# Designing a minibinder for the lineage-specific thermal regulator protein

A binder to this site on the lineage-specific thermal regulator protein faced two chemical demands. A helix offered glycine, tyrosine and leucine, which called for close nonpolar packing. Around them lay acids, glutamines and strands bearing a tryptophan and several arginines, where polar groups needed either partners or water.

The target sequence, possibly one domain of the protein: MPTKRQDSDRVALLQGTLDLLILKTLVLGPHHGQGMARTIQRQSEDAFSVDHGSLYLALQRLEDKGWITGRWGASENNRRARFYTLTRQGRAQLGEKATEWRKLARAIALILGPELGEAD

The starting 64-residue minibinder: PKYHLKKPEEFMEKLRELGKQGKISQEIVAQFRKWFDSMSQAKRERKLDDFAFFLNWLDENPNQ

Computed backbone of the complex, before any changes:
């Protein structure tokens, strides 16, 4: 059942895009870092491949900027986990980044036009 | 837990070992080296628990 080619079919993430996805994941509330890659992959219907090292580095950089904050807690299996929460600065940055992304996406869609996305 | 760190410098040594085992790519190990070198010694000391936790988690959960 699992396809052997799923990793090669996934979209590579640029560093700034991963930051946006992490911040968006935390809007719903605190999330432990260990499961965040799976959350992002599931919510994108496996369009993204999120490697654990890249995720950890991004989390460290976002914490250094004060956009997220981390604390130790227990996961659903009562194992030690580090939970991250969006700060006020992080929420503002998410809003700005999401707005910029939506403007970019709209502009690109206008330029590409319907001949790429329409068969009728 | 398999990894216990007494000094933050051990983090990069153990991470490189995991890279040799294929549990993390060499490109990511290089990014970790740059990030590790960019922080102060005081910050490295404060992250000792985080470093140990990440190594053990990575060892148990290699990338797909």
């Amino acid at each position: 059942m699992p396809t052997k080619r799923q990793d090669s079919d996934r979209v590579a993430l640029l560093q700034g895009t991963l930051d946006l996805l992490i911040l968006k994941t935390l809007v719903l509330g605190p999330h432990h870092g260990q499961g965040m890659a799976r959350t992002i992959q599931r919510q994108s219907e496996d369009a993204f491949s999120v490697d654990h090292g890249s995720l950890y580095l991004a989390l460290q950089r976002l914490e250094d900027k004060g956009w997220i904050t981390g604390r130790w807690g227990a996961s659903e299996n009562n194992r030690r986990a580090r939970f991250y929460t969006l700060t006020r600065q992080g929420r503002a940055q998410l809003g700005e980044k999401a707005t910029e992304w939506r403007k970019l996406a709209r502009a690109i869609a206008l330029i590409l036009g319907p001949e790429l996305g329409e068969a009728d | 837990p398999k990894y216990h760190l007494k000094k933050p410098e051990e983090f990069m040594e153990k991470l490189r070992e995991l890279g040799k085992q294929g549990k993390i790519s060499q490109e990511i190990v290089a990014q970790f080296r740059k990030w590790f070198d960019s922080m102060s010694q005081a910050k490295r000391e404060r992250k000792l628990d985080d470093f140990a936790f990440f190594l053990n988690w990575l060892d148990e959960n290699p990338n797909q």

All structures and changes in binding described here came from computer prediction, not laboratory experiments. A script chose the substitutions, and each variant was built on and compared with the best design so far, called the template. Residues belong to the binder unless marked as the target's.

## Helix 3 and its aromatic side chains

The first variant was W35R+D50Q+F53H+W57F. In helix 2, W35 had packed on target L57 and Q60. In helix 3, D50 had formed a salt bridge with target R82, F53 had rested on target Q34, W72, R80 and A81, and W57 had lain against target Q34 and H52. By the model, the variant was far less likely to bind. It had no reliable pose, and the damage could not be assigned to any one substitution.

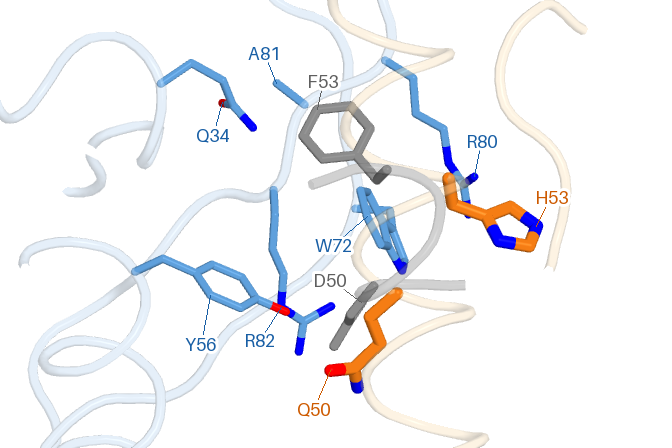
F53H and D50Q laid onto the template's pose near target W72, R80 and R82, with old side chains gray, new ones orange and target residues blue. Throughout, dashed lines are the polar contacts of just the one model drawn; the description keeps to bonds found in a majority of the models.

F53I+F54A+E60H changed F53 along with F54, which had packed on target Y56, and E60, which had paired with target R79. The predicted loss was large, and the model could not place the binder with confidence. Removing two neighboring rings and a salt bridge probably left helix 3 too little to hold on with.

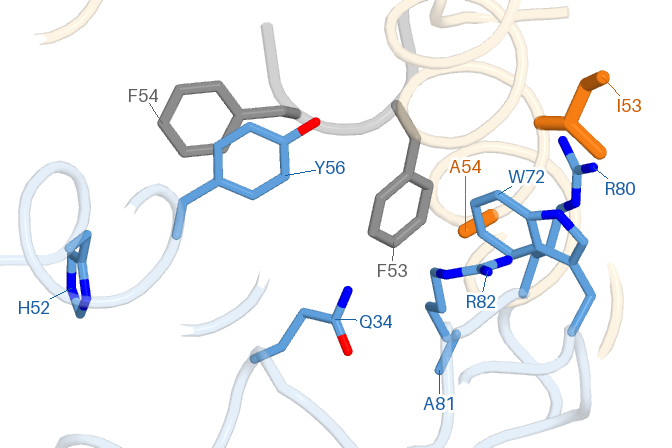
F53I and F54A overlaid on the template's pose beside target Y56, W72 and R80.

W57L alone replaced the tryptophan lying against target Q34 and H52. The modelled interface deteriorated sharply, leaving no dependable pose. Nonpolar character was evidently not enough at this position, though there were no new contacts to show why.

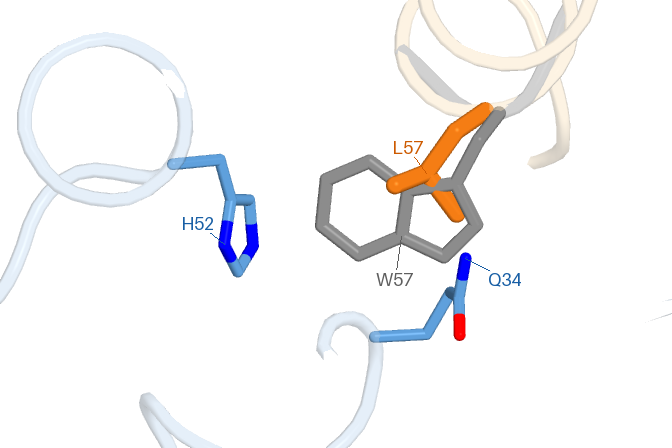
W57L superimposed on the template's pose next to target Q34 and H52.

## Helix 2 and the edges of the interface

I28M altered a helix 2 residue that had packed on target G53. This variant was more likely to bind, by the model, and became the template. M28 touched both G53 and S54 of the target, although N63 lost its hydrogen bond to target D51. Glycine leaves the surface of a helix exposed, and the long, unbranched methionine probably lay along it better than isoleucine had.

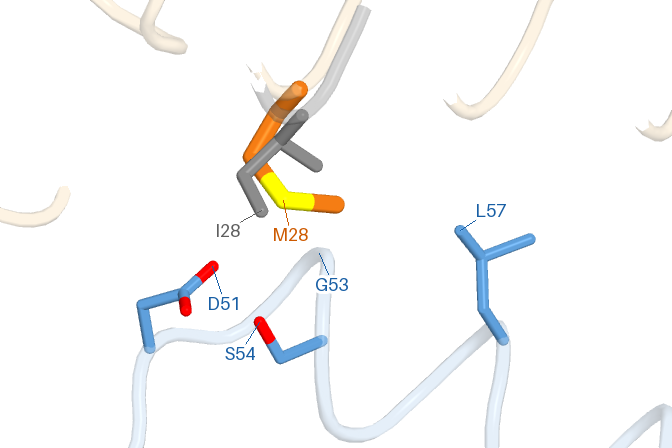
I28M beside target D51, G53, S54 and L57.

In Q31V+K43L+D49T, Q31 had only grazed target L57, and D49 had been just within reach of target W72 and R80. K43 had made a salt bridge with target D64. The result was a large predicted loss, with no trustworthy pose. The missing salt bridge may have mattered, but so may the addition of valine and threonine, whose branching near the backbone suits helices poorly.

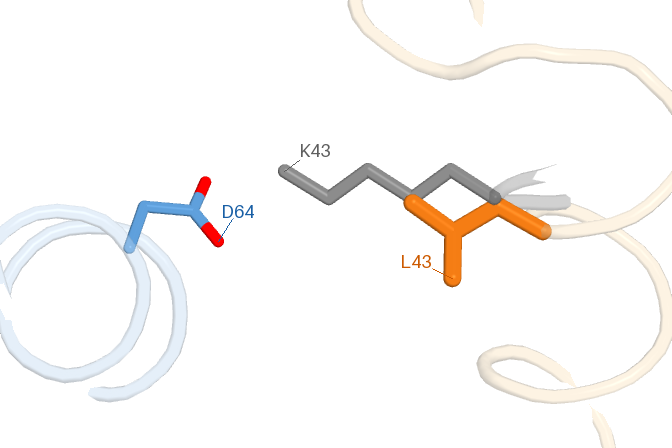
K43L laid onto the template's pose near target D64.

Next came M28F+F32M+L58F+N63S. M28 had covered target G53 and S54, and F32 had packed on target G53, Y56 and L57. L58 had brushed target H52, while N63, in the terminal loop, had rested on target D51 and H52. Binding became much less likely in the model, which settled on no pose. Rigid rings at 28 and 58 may have been hard to accommodate, but neither was tested alone.

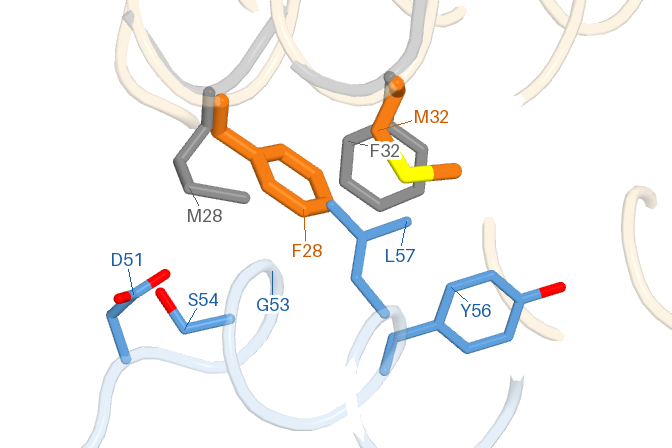
M28F and F32M overlaid on the template's pose near target G53, S54, Y56 and L57.

N61F changed a loop residue that had formed a hydrogen bond, involving backbone, with target H52. The predicted loss was large. The hydrogen bond disappeared, and F61 made only glancing contact with target Q34 and H52. Asparagine often stabilizes the turn at the end of a helix, so the ring may have disturbed that geometry while adding little packing.

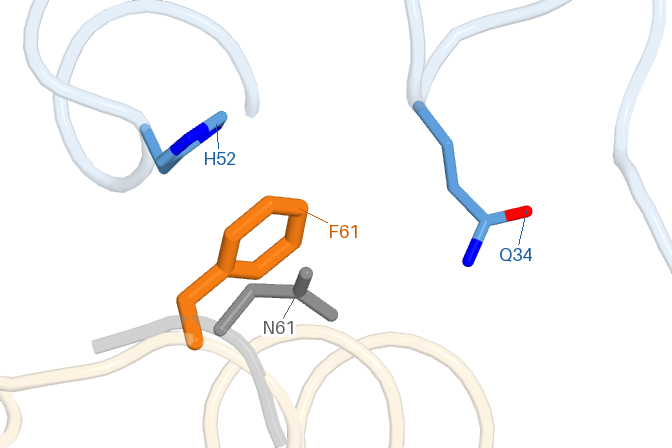
N61F next to target Q34 and H52.

M28I+Q31E+A42E+D49E restored isoleucine where methionine had touched target G53 and S54, and placed three glutamates. Q31 had skimmed target L57, A42 had lacked a steady partner, and D49 had skimmed target W72 and R80. The modelled interface deteriorated. E49 packed on target W72 and R80 and formed a salt bridge with the arginine, while E31 and E42 gained nothing and I28 lost target S54. Given the earlier single substitution at 28, the reversal probably contributed to the loss.

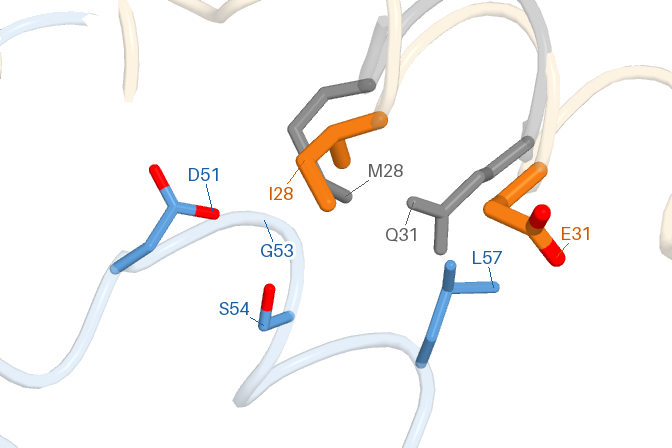
M28I and Q31E near target G53, S54 and L57.

## Helix 3 against the target's strands

F53R+F54D+L58I put charges in place of the rings that had met target Q34, W72, R80 and A81 (F53) and target Y56 (F54). It also changed L58, at the fringe of target H52. By the model, this variant was far less likely to bind. The binder adopted a different pose, in which R53 and I58 had no steady partners and D54 just reached target R10. Burying the new charges at the original site was presumably too costly.

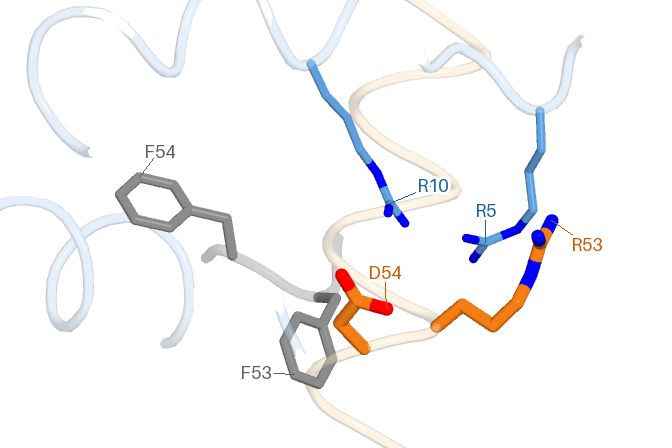
F53R and F54D near target R5 and R10, with the old binder laid onto the new pose.

Q31M+D50M+W57H altered the light contact of Q31 with target L57, the salt bridge from D50 to target R82, and the packing of W57 on target Q34 and H52. A large predicted loss followed. Yet M31 packed on target L57, and M50 on target Y56, W72 and R82. H57 kept only target Q34, and M28 slipped off target S54. The added nonpolar contact apparently did not offset the losses, though no single cause was established.

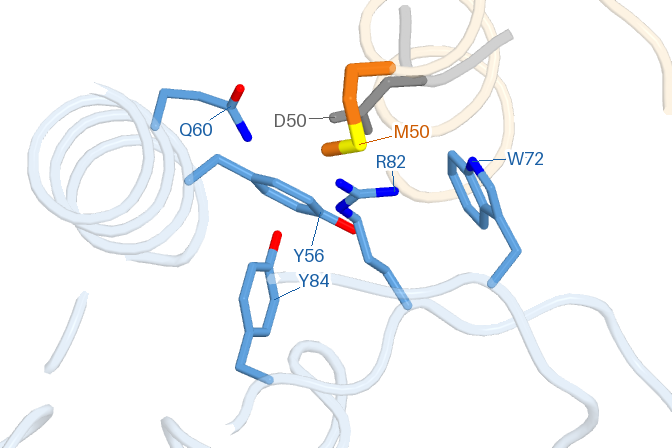
D50M among target Y56, Q60, W72, R82 and Y84.

F32E+K43R+F53I touched three areas: F32 on target G53, Y56 and L57, K43 paired with target D64, and F53 on target Q34, W72, R80 and A81. The modelled interface deteriorated badly, and no credible pose emerged. K43R preserved the charge, so an acid on the nonpolar patch and the missing ring at 53 were the likelier causes.

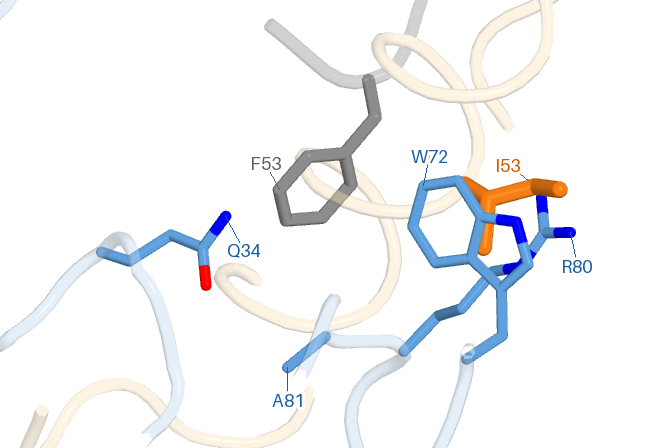
F53I superimposed on the template's pose near target Q34, W72, R80 and A81.

## The polar rim and its neighboring rings

In W35Y+D49E+F51M, W35 had packed on target Y56, L57 and Q60. D49 had made slight contact with target W72 and R80, as had F51 with target Y56. The combination gave a predicted gain and became the template.

Y35 gave up target Y56 but packed on target L57, Q60, R61 and D64, hydrogen bonding to the last. E49 again packed on target W72 and R80 and paired with the arginine, while M51 stayed marginal. K43 also gained packing on target D64, K47 a salt bridge with target E63, and F54 contact with target G53. Tyrosine's hydroxyl and glutamate's extra methylene plausibly brought polar partners within reach, although their contributions could not be separated.

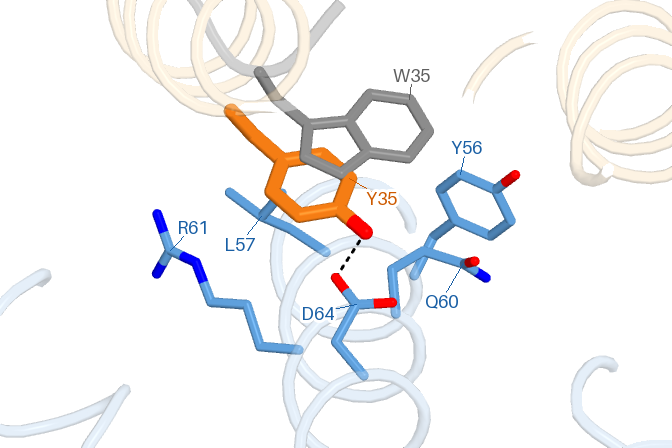
W35Y beside target Y56, L57, Q60, R61 and D64.

F53L alone replaced the ring that had been packing on target Q34, W72 and R80. The variant was less likely to bind, by the model. L53 touched target W72 and A81 but lost Q34 and R80. F54 and N61 gained contacts with target H52, while Y35 lost its hold on target R61 and D64. A broad, flat ring probably seated helix 3 better, with effects reaching across the interface.

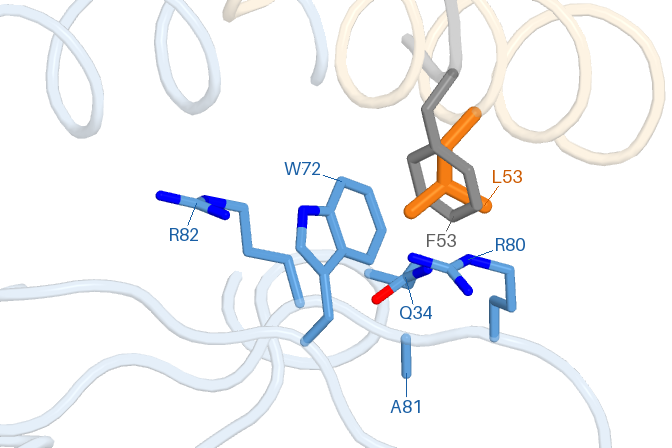
F53L near target Q34, W72, R80, A81 and R82.

## The surface around target Y56

G19A+F32I+D50T+W57E spanned all three helices. G19, in helix 1, had no steady target contact. F32 had packed on target G53, Y56 and L57, and W57 on target Q34 and H52. D50 had packed on target Y56 and R82, hydrogen bonded to target Q60 and paired with R82, while lying near the like charge of target E63. The modelled interface improved, and this variant became the template.

I32 kept target Y56 and L57, T50 and E57 touched the target only lightly, and A19 remained without a partner. F11 gained target Y56, F53 target A81 and F54 target H52. However, F53 lost target Q34, Y35 its packing on target D64, and K47 its salt bridge with target E63. The contacts did not clearly explain the gain. Alanine may have stabilized helix 1, threonine may have eased repulsion, and smaller side chains may have let other rings settle in. Tryptophan at 57 was dispensable in this setting, despite the earlier result with leucine.

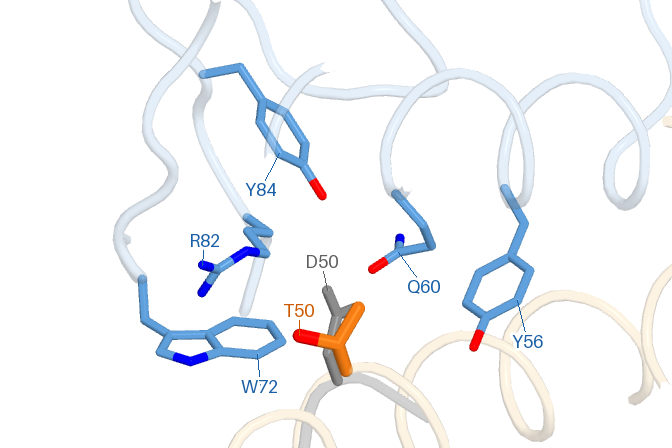
D50T among target Y56, Q60, W72, R82 and Y84.

M28I+I32F+E49D+T50E restored three starting residues and put an acid back at 50. M28 had touched target G53 and S54, and I32 target Y56 and L57. E49 had packed on and hydrogen bonded to target W72 while pairing with target R80. T50 had lightly touched target Y56, Q60, W72, R82 and Y84. The predicted loss was large.

E50 hydrogen bonded to target Q60 and Y84 and paired with target R82, but lay near target E63. F32, Q31 and F53 also gained contacts. Meanwhile I28 lost target S54, D49 kept only its salt bridge, F11 left target Y56 and L58 left target H52. Lost packing and charge repulsion may have outweighed the new bonds.

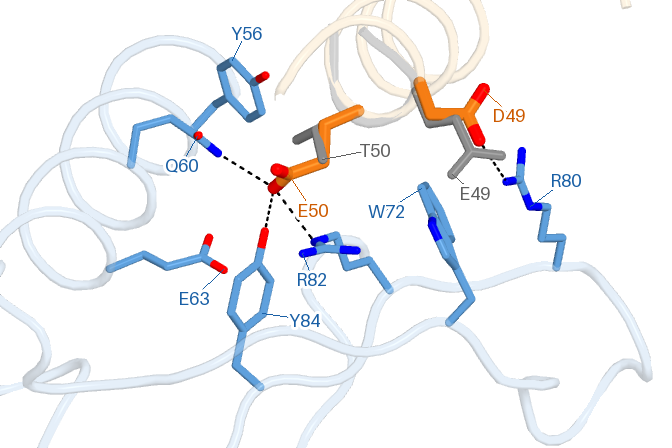
T50E and E49D near target Q60, E63, W72, R80, R82 and Y84.

M28Q+K47E+F54L changed M28 on target G53 and S54, and F54 on target H52, G53 and Y56. It also reversed the charge of K47, which had hydrogen bonded to target Q60 and paired with target D64. The model made binding far less likely and found no reliable pose. An acid facing the target's acids, together with poorer cover over target G53, was a plausible cause.

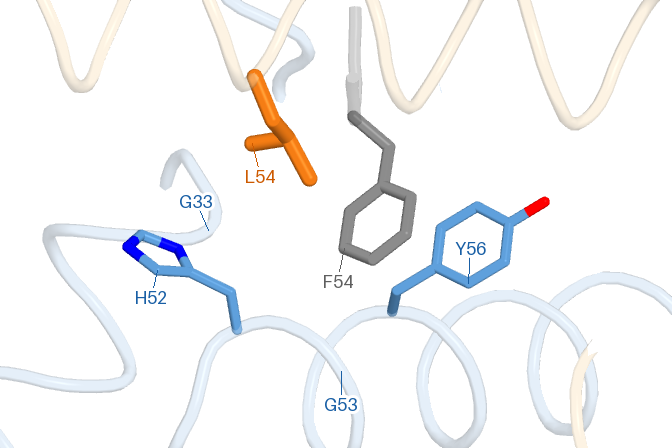
F54L laid onto the template's pose near target H52, G53 and Y56.

## What this target wants from a binder

The best design carried G19A+I28M+F32I+W35Y+D49E+D50T+F51M+W57E. By the model, it was far more likely to bind than the starting design, and its interface was predicted with confidence.

Its sequence: PKYHLKKPEEFMEKLRELAKQGKISQEMVAQIRKYFDSMSQAKRERKLETMAFFLNELDENPNQ

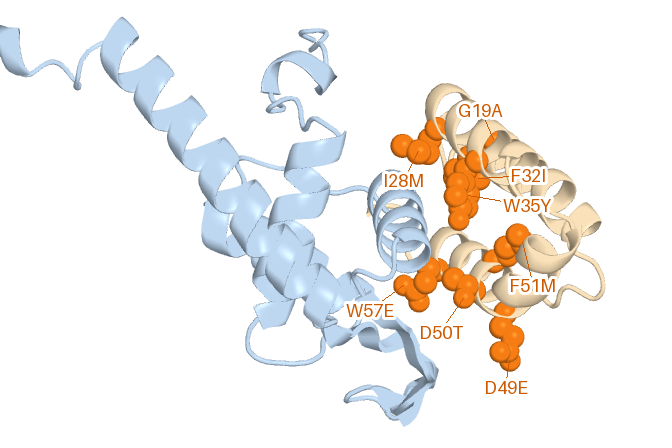
The whole final complex, with the target pale blue, the binder pale orange and side chains that differ from the start as orange spheres.

The predictions favored nonpolar cover over the target helix from H52 to L57, supplied by F11, M28, I32, F54 and L58, with F53 against target W72 and A81. Single substitutions supported methionine over isoleucine at 28, phenylalanine over leucine at 53, and asparagine over phenylalanine at 61, beside target H52.

Around that center, the favored design matched polar groups to partners. Y35 hydrogen bonded to target D64, K43 and K47 supplied positive charge to the same acid, and E49 and E60 paired with target R80 and R79. Position 50, near both R82 and E63 of the target, accepted a small neutral threonine. These preferences were less certain, since they were tested only in combination.

The predictions argued against charges at 32, 53 or 54, an acid at 47, and loss of the rings at 53 and 54, again mostly on evidence from combined substitutions. They also warned against pursuing contacts for their own sake: methionine and glutamate at 50 both engaged the target more closely than threonine, yet both appeared in variants with large predicted losses.